# Fitting an antibody to a nucleotide hydrolase

Our target was an asymmetrical bis(5'-nucleosyl)-tetraphosphatase from the DPANN group of archaea.

Target sequence: MERSAGMVLFRERNGKREYLLLHYNYKSEYWGLAKGLIEKDESEEDTALRETKEETGLEKIEFVNGFKNKIGYFLKREEKVIYKEVIWFLGKVSDENDGKVSEEHDKLGWFSYEETLKMMKFKKDRSMVVKAEKFLKNK

The site spanned a glutamate-rich helix, nearby charged loops, and strands bearing tyrosines and basic residues. Facing it was an antibody Fv.

Starting design: VH: EVKLVESGGGLVKPGGSLKLSCTASGITNKFKRMSWVRQIPEKRLEWVASIGFKDRAHYPDSVKGRFTISRDNVRNILYLQMSSLRSEDTALYYCARGKMLSYWGQGTLVTVSS VL: DIVMTQAAFSNPVTLGTSASISCRSTKSLLADDGNYRLYWYLQKPGQSPQLLIYQGSNLASGVPDRFSSSGSGTDFTLRISRVEAEDVGVYYCAQLFQRPITFGGGTKLEIK

In silico complex, binder last:
């Protein structure tokens, strides 16, 4: 079983909500959310924050209380079936800069809710952004 | 334009200690993982330390307990404190940046010899 | 630990022809995102290693498209079409799937 944690990031600028996506310049390029494996002796929250800061350089990130969503699924790895679990948090970014991915083969961008959904490849990740937007509208 | 410059290498006797430094410039994301990788001439590369979020450090068994990685995130300096040095620690020590070891310095030579 | 195995030398090649360099791992490097945590580095004479291929088959920035990497599971191949004099050096494969991070012994590319 593998356990990961990640974060949906948003900001408010000029009265508009924007979500952050990372571009993975792999052979099958895609835009997605930051997540990574939970390391030994690391909390789910610390993992989400670690992955986010490592990939974006953003410093001013606040967890949104009450948003925590778990997704579980099976995946095949070399004739073995493993269970994967991802814990998703929601973070508000107040940095004045856009953040920057320093590795030359990755990039990031801030997008409206509608653009974010159009750009995201994986339905599971899109569902987290949908849940985040609904959660934020009800606050 | 990331640039990594190592220093602090030299000749040291077995059982001795040495502290390496790596100065990073041109970086825009101060939270990226940093690593030390060593190379024995005409031999394979060997990972020896990494430091990441909240300065959590990891080491292979070959150096665990003898080497300590640390960094100054304000000045962008990475350190490797080496102690109880052995002849097999003789190598060119590289500073590397990123999870994918995307950027490398030129290395600093450590020679452990009596 | 995951052991990465390479032959120490490639067959010497004539400029303008192709070369292949093999790498094997003792464990599958396939990650949950469908990408292999397999990396290639080139160390040219007198230089430090430089990233060439990341996540199994992706070219690092500035790397010519005559370089490619393929393979699956535990067997990987770096291919160089139209070998040039600047391609001389030692090619290392590495796995960043799990700690400790491990490298192959390097394969030296030689020109006839």

Binder residues carry H: for the heavy chain or L: for the light chain, and target residues have no prefix. Numbering is sequential along each chain. Every structure and outcome here was computed, not measured in a lab.

## 1. Position L:99

We begin with R to Y at position L:99, where arginine formed a salt bridge with E39. This was predicted to be a neutral change. Tyrosine only grazed E39, suggesting that the bridge was dispensable. The starting design remained the current lead.

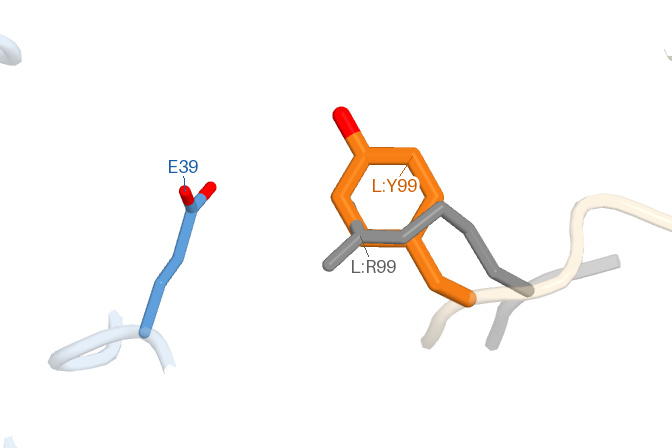
R to Y at position L:99, with the old side chain gray, the new one orange and target E39 blue. Only one of the repeated predictions is pictured each time, with dashes for its possible hydrogen bonds; the text goes by what most predictions agree on, which may be fewer bonds.

## 2. Position H:28

Next came T to Q at position H:28, whose threonine rested against K100. The variant was predicted to stick less well than the current lead. Glutamine found no steady contact, and H:N29 lost its hydrogen bond to the E54 backbone. Perhaps the longer side chain unsettled this loop.

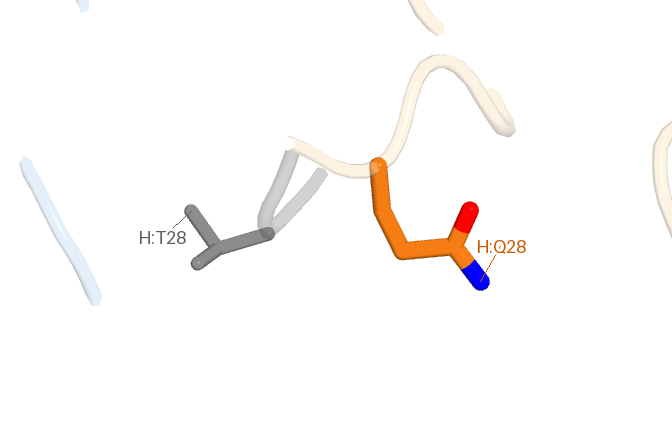
T to Q at position H:28, with the old binder laid onto the new pose and no target residue within drawing range.

## 3. Position H:53

F to E at position H:53 replaced a ring lying against D46, L49 and R50. Predicted binding went down. Glutamate touched R50, formed a salt bridge with K53 and hydrogen-bonded through its backbone to E54. Those gains apparently could not repay the lost aromatic packing.

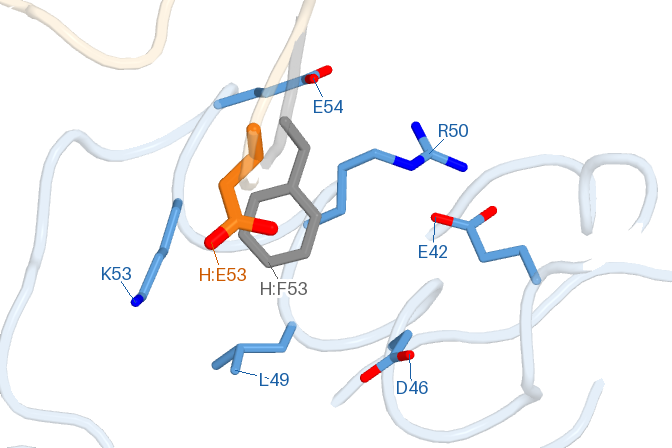
F to E at position H:53, beside D46, L49, R50 and K53.

## 4. Positions H:31, L:31 and L:35

This variant combined F to L at position H:31, A to G at position L:31 and N to G at position L:35. The phenylalanine had contacted K53, G57 and E59, the alanine had grazed R77, and the asparagine had leaned on Y26.

The modelled complex was likely looser than the current lead's. H:L31 and L:G35 held no steady contacts, although the L:G31 backbone hydrogen-bonded to R77. Lost packing seems a plausible cause, but no single mutation can be blamed.

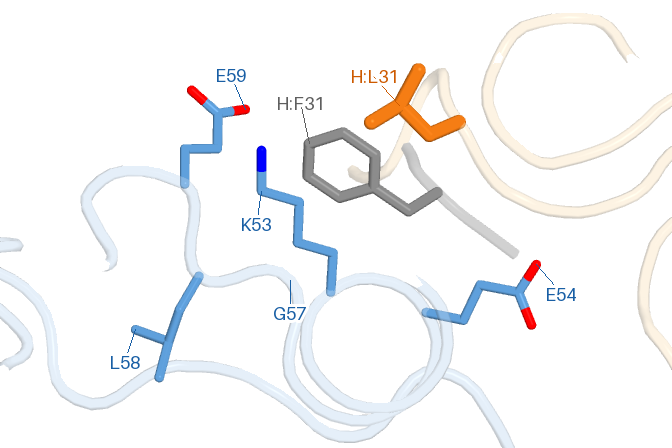
F to L at position H:31, beside K53, G57 and E59.

## 5. Positions H:31, H:53 and H:102

F to R at position H:31 came with F to L at position H:53 and S to E at position H:102. The rings had covered residues from D46 to E59, while the serine skimmed E103 and H105.

Together, these mutations sharply reduced predicted binding. No reliable arrangement of the complex emerged, so contacts cannot explain the result. Removing both rings and adding an acid near E103 may each have contributed.

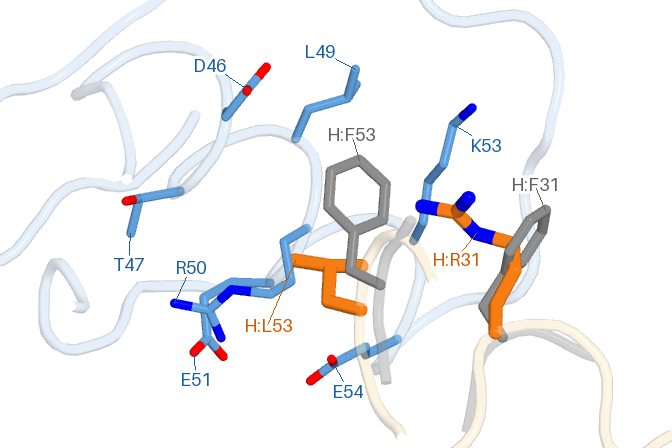
F to R at position H:31 and F to L at position H:53, laid onto the earlier design's pose near D46, R50 and K53.

## 6. Position L:99

R to K at position L:99 kept the positive charge of the residue that bridged to E39. The prediction was essentially no change from the current lead. Lysine hardly reached E39, again suggesting that this bridge mattered little.

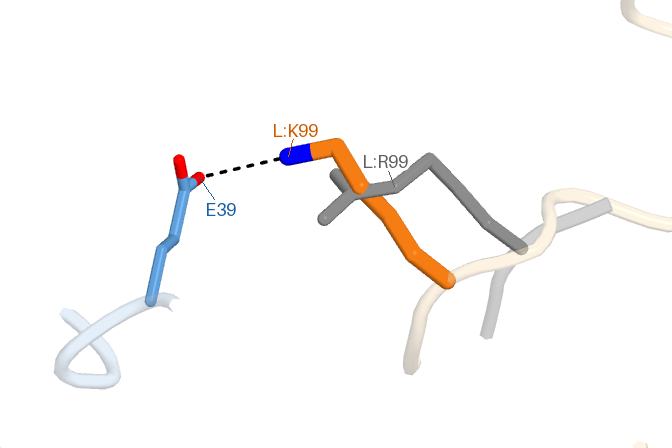
R to K at position L:99, beside E39.

## 7. Position H:29

N to L at position H:29 removed an amide that touched G57 and hydrogen-bonded to the E54 backbone. By prediction, this was probably a worse binder. Leucine made no lasting contact, and H:T28 came away from K100. Leucine's side chain cannot donate a hydrogen bond, which may have cost the loop an anchor.

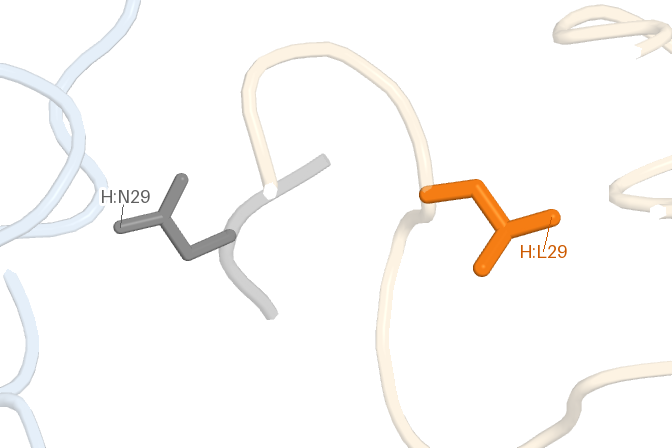
N to L at position H:29, with the old binder laid onto the new pose and no target residue near enough to draw.

## 8. Position H:53

F to Y at position H:53 added a hydroxyl to the ring against D46, L49 and R50. The variant was expected to stick about as well as the current lead. Tyrosine lay against R50 and K53, so either ring seemed to suit the hydrocarbon stems of these charged residues.

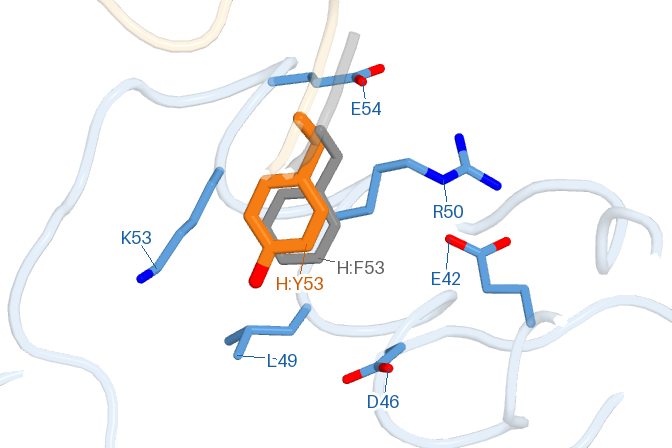
F to Y at position H:53, beside D46, L49, R50 and K53.

## 9. Position H:30

K to P at position H:30 replaced a lysine salt-bridged to E59. Computed binding moved downward. Proline only brushed E59, and H:F31 lost contact with G57, apparently with nothing to compensate.

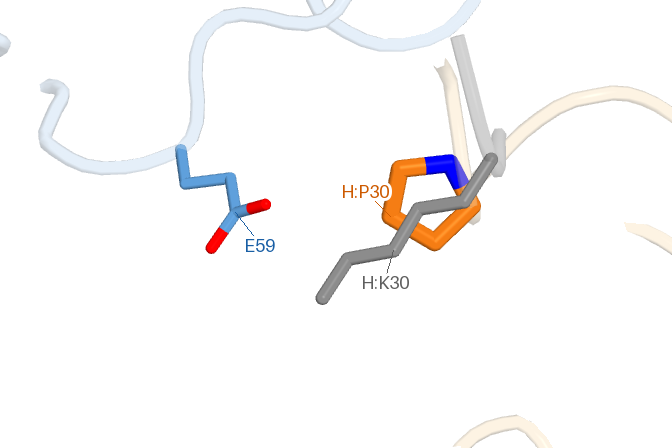
K to P at position H:30, beside E59.

## 10. Positions H:32, H:52 and L:27

Here K to A at position H:32 joined G to R at position H:52 and K to Y at position L:27. Of the old residues, only H:K32 had steady contacts, touching S102 and bridging to E103.

The predicted complex was likely tighter, and this variant became the current lead. H:R52 formed salt bridges with E39, E51 and E54 while lying against the like-charged R50. H:A32 scarcely met E103, and L:Y27 had no steady partner. Reaching the acidic cluster was the likeliest benefit, though this variant alone could not separate the mutations.

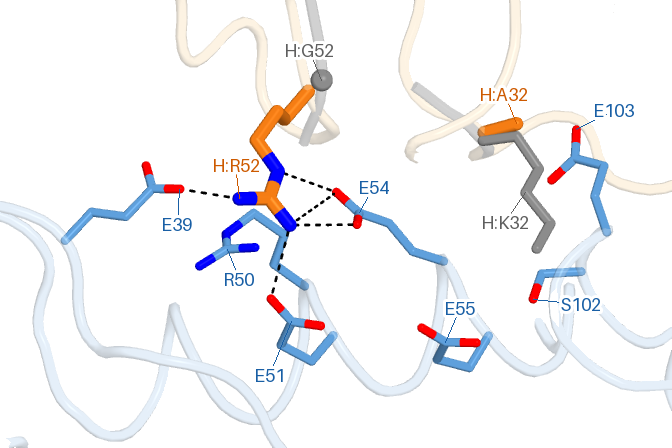
G to R at position H:52 and K to A at position H:32, with E39, R50, E51, E54 and E103.

## 11. Position L:31

A to G at position L:31 trimmed a residue in faint contact with R77. It did not appreciably alter predicted binding and was not kept. Glycine's contact was similarly faint, so the methyl group probably contributed little.

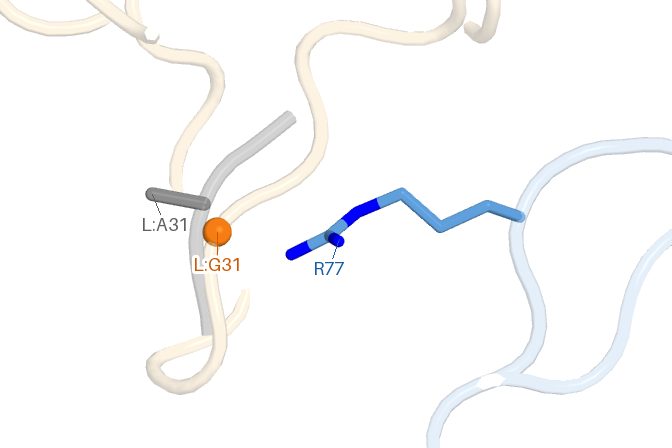
A to G at position L:31, beside R77.

## 12. Position L:30

L to W at position L:30 enlarged a residue whose backbone hydrogen-bonded to R77. The prediction showed no real change, and the current lead stayed. Tryptophan merely skimmed R77, but contacts gained elsewhere with Y26, K27 and H105 may have balanced that loss.

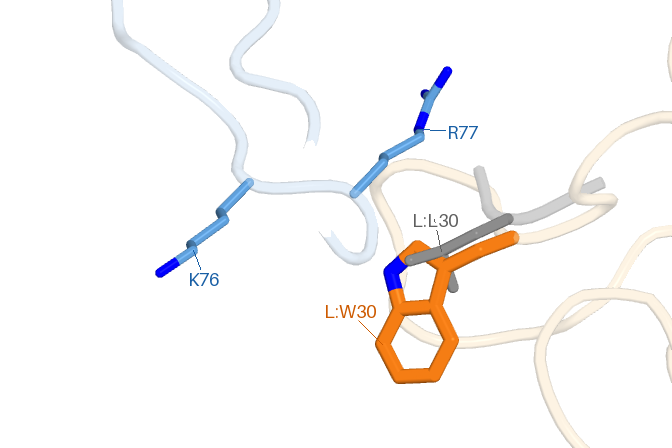
L to W at position L:30, beside K76 and R77.

## 13. Position L:97

F to D at position L:97 replaced a ring that only brushed R77. Computationally, this was probably a neutral change, and it was not carried forward. Aspartate had no steady partner, suggesting that little depended on this side chain.

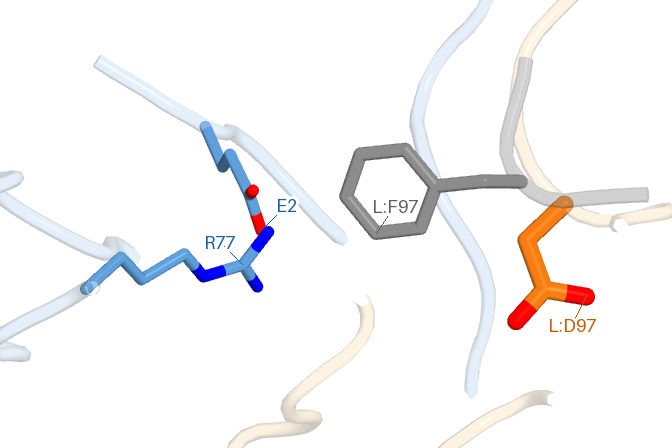
F to D at position L:97, with E2 and R77.

## 14. Position H:52

R to G at position H:52 removed the arginine bridging E39, E51 and E54. This binder was predicted to stick less well than the current lead. Glycine barely reached E54, and although H:R33 regained its bridge to E39, H:R56 lost its own. This isolated reversal supported a contribution from arginine itself, probably through charge pairing.

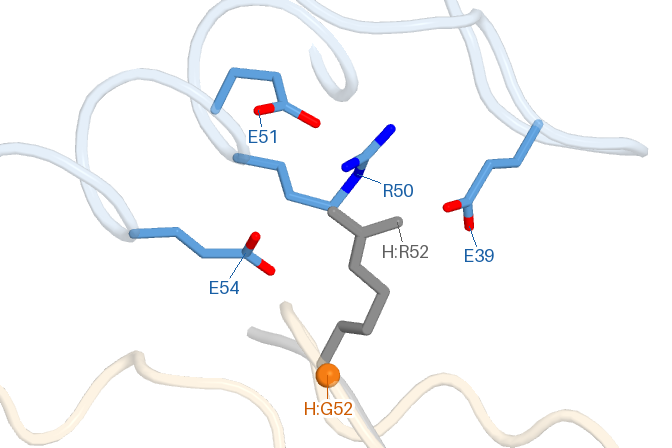
R to G at position H:52, with E39, R50, E51 and E54.

## 15. Position H:30

K to P at position H:30 was now tried on the current lead, where lysine touched and bridged to E59. Predicted binding moved upward, making this the current lead.

Proline had no steady target contact. However, H:T28 gained a hydrogen bond to the V101 backbone, the H:F53 backbone bonded to E54, and H:R97 bridged to E103. Proline restricts the backbone, and perhaps that shape suited the loop only after the mutations of variant 10.

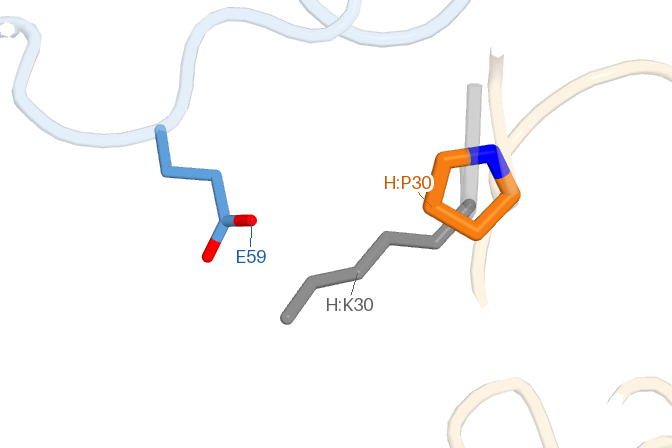
K to P at position H:30, with E59.

## 16. Position L:99

R to Y at position L:99 again replaced the arginine paired with E39. The modelled complex was likely tighter, and the variant became the current lead. Tyrosine only grazed E39, while L:D32 lost its hydrogen bond to Y73 and approached the like-charged E2. These contacts do not explain the gain.

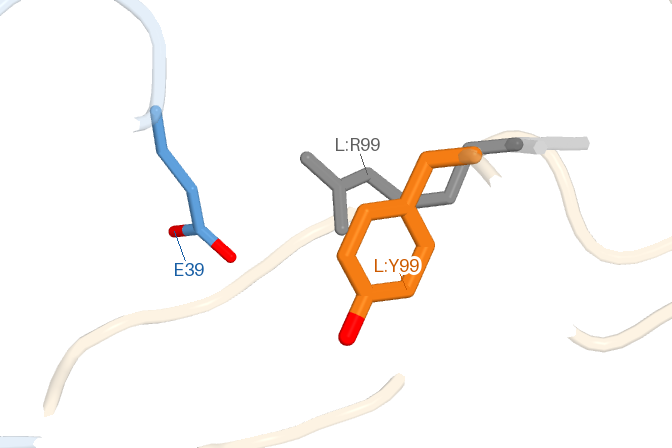
R to Y at position L:99, with E39.

## 17. Positions H:52, H:57 and H:58

This variant combined R to G at position H:52, A to T at position H:57 and H to R at position H:58. The arginine had engaged the acidic cluster, the alanine had no steady contact, and the histidine had hydrogen-bonded to E39.

The combination reduced predicted binding and was dropped. H:R58 bridged to E39 near the like-charged R50, H:T57 found no partner, and H:G52 only brushed E54. The new bridge probably could not replace those of H:R52, although the other mutations may share the blame.

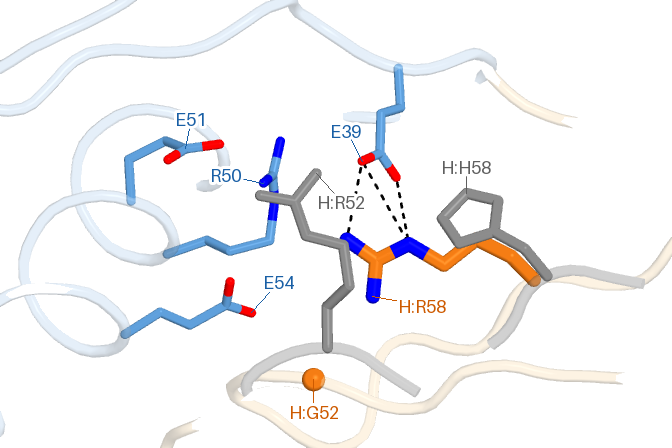
R to G at position H:52 and H to R at position H:58, with E39, R50, E51 and E54.

## What this target wants

The best design was variant 16, predicted to bind far better than the start. It carried H:P30, H:A32, H:R52, L:Y27 and L:Y99.

Final design: VH: EVKLVESGGGLVKPGGSLKLSCTASGITNPFARMSWVRQIPEKRLEWVASIRFKDRAHYPDSVKGRFTISRDNVRNILYLQMSSLRSEDTALYYCARGKMLSYWGQGTLVTVSS VL: DIVMTQAAFSNPVTLGTSASISCRSTYSLLADDGNYRLYWYLQKPGQSPQLLIYQGSNLASGVPDRFSSSGSGTDFTLRISRVEAEDVGVYYCAQLFQYPITFGGGTKLEIK

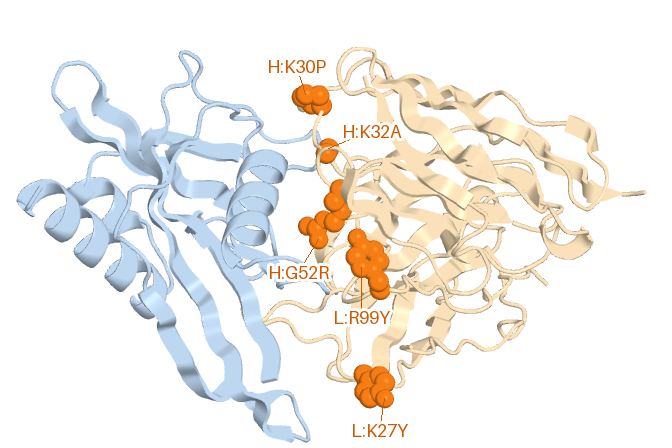
The whole final complex, with the target pale blue, the binder pale orange and side chains that differ from the start as orange spheres.

The predictions favor a long, positive side chain, arginine, at H:52, reaching E39, E51 and E54. Nearby, they favor phenylalanine or tyrosine at H:53, against R50 and K53. Phenylalanine at H:31 also looks worth keeping, though it was never changed alone. Small polar residues, H:T28 and H:N29, suit the target's exposed backbone around E54, K100 and V101.

The light chain covered Y26, R77 and E78, and tolerated the single mutations tried at L:30, L:31 and L:97. Proline at H:30 and tyrosine at L:99 were favored only in later backgrounds, so an earlier verdict need not hold once other positions change.

The predictions argue against stripping the heavy chain's interface rings, emptying H:52, or putting glutamine at H:28 or leucine at H:29. Even on this highly charged surface, they favor keeping aromatic packing at H:53 over trading it for a salt bridge.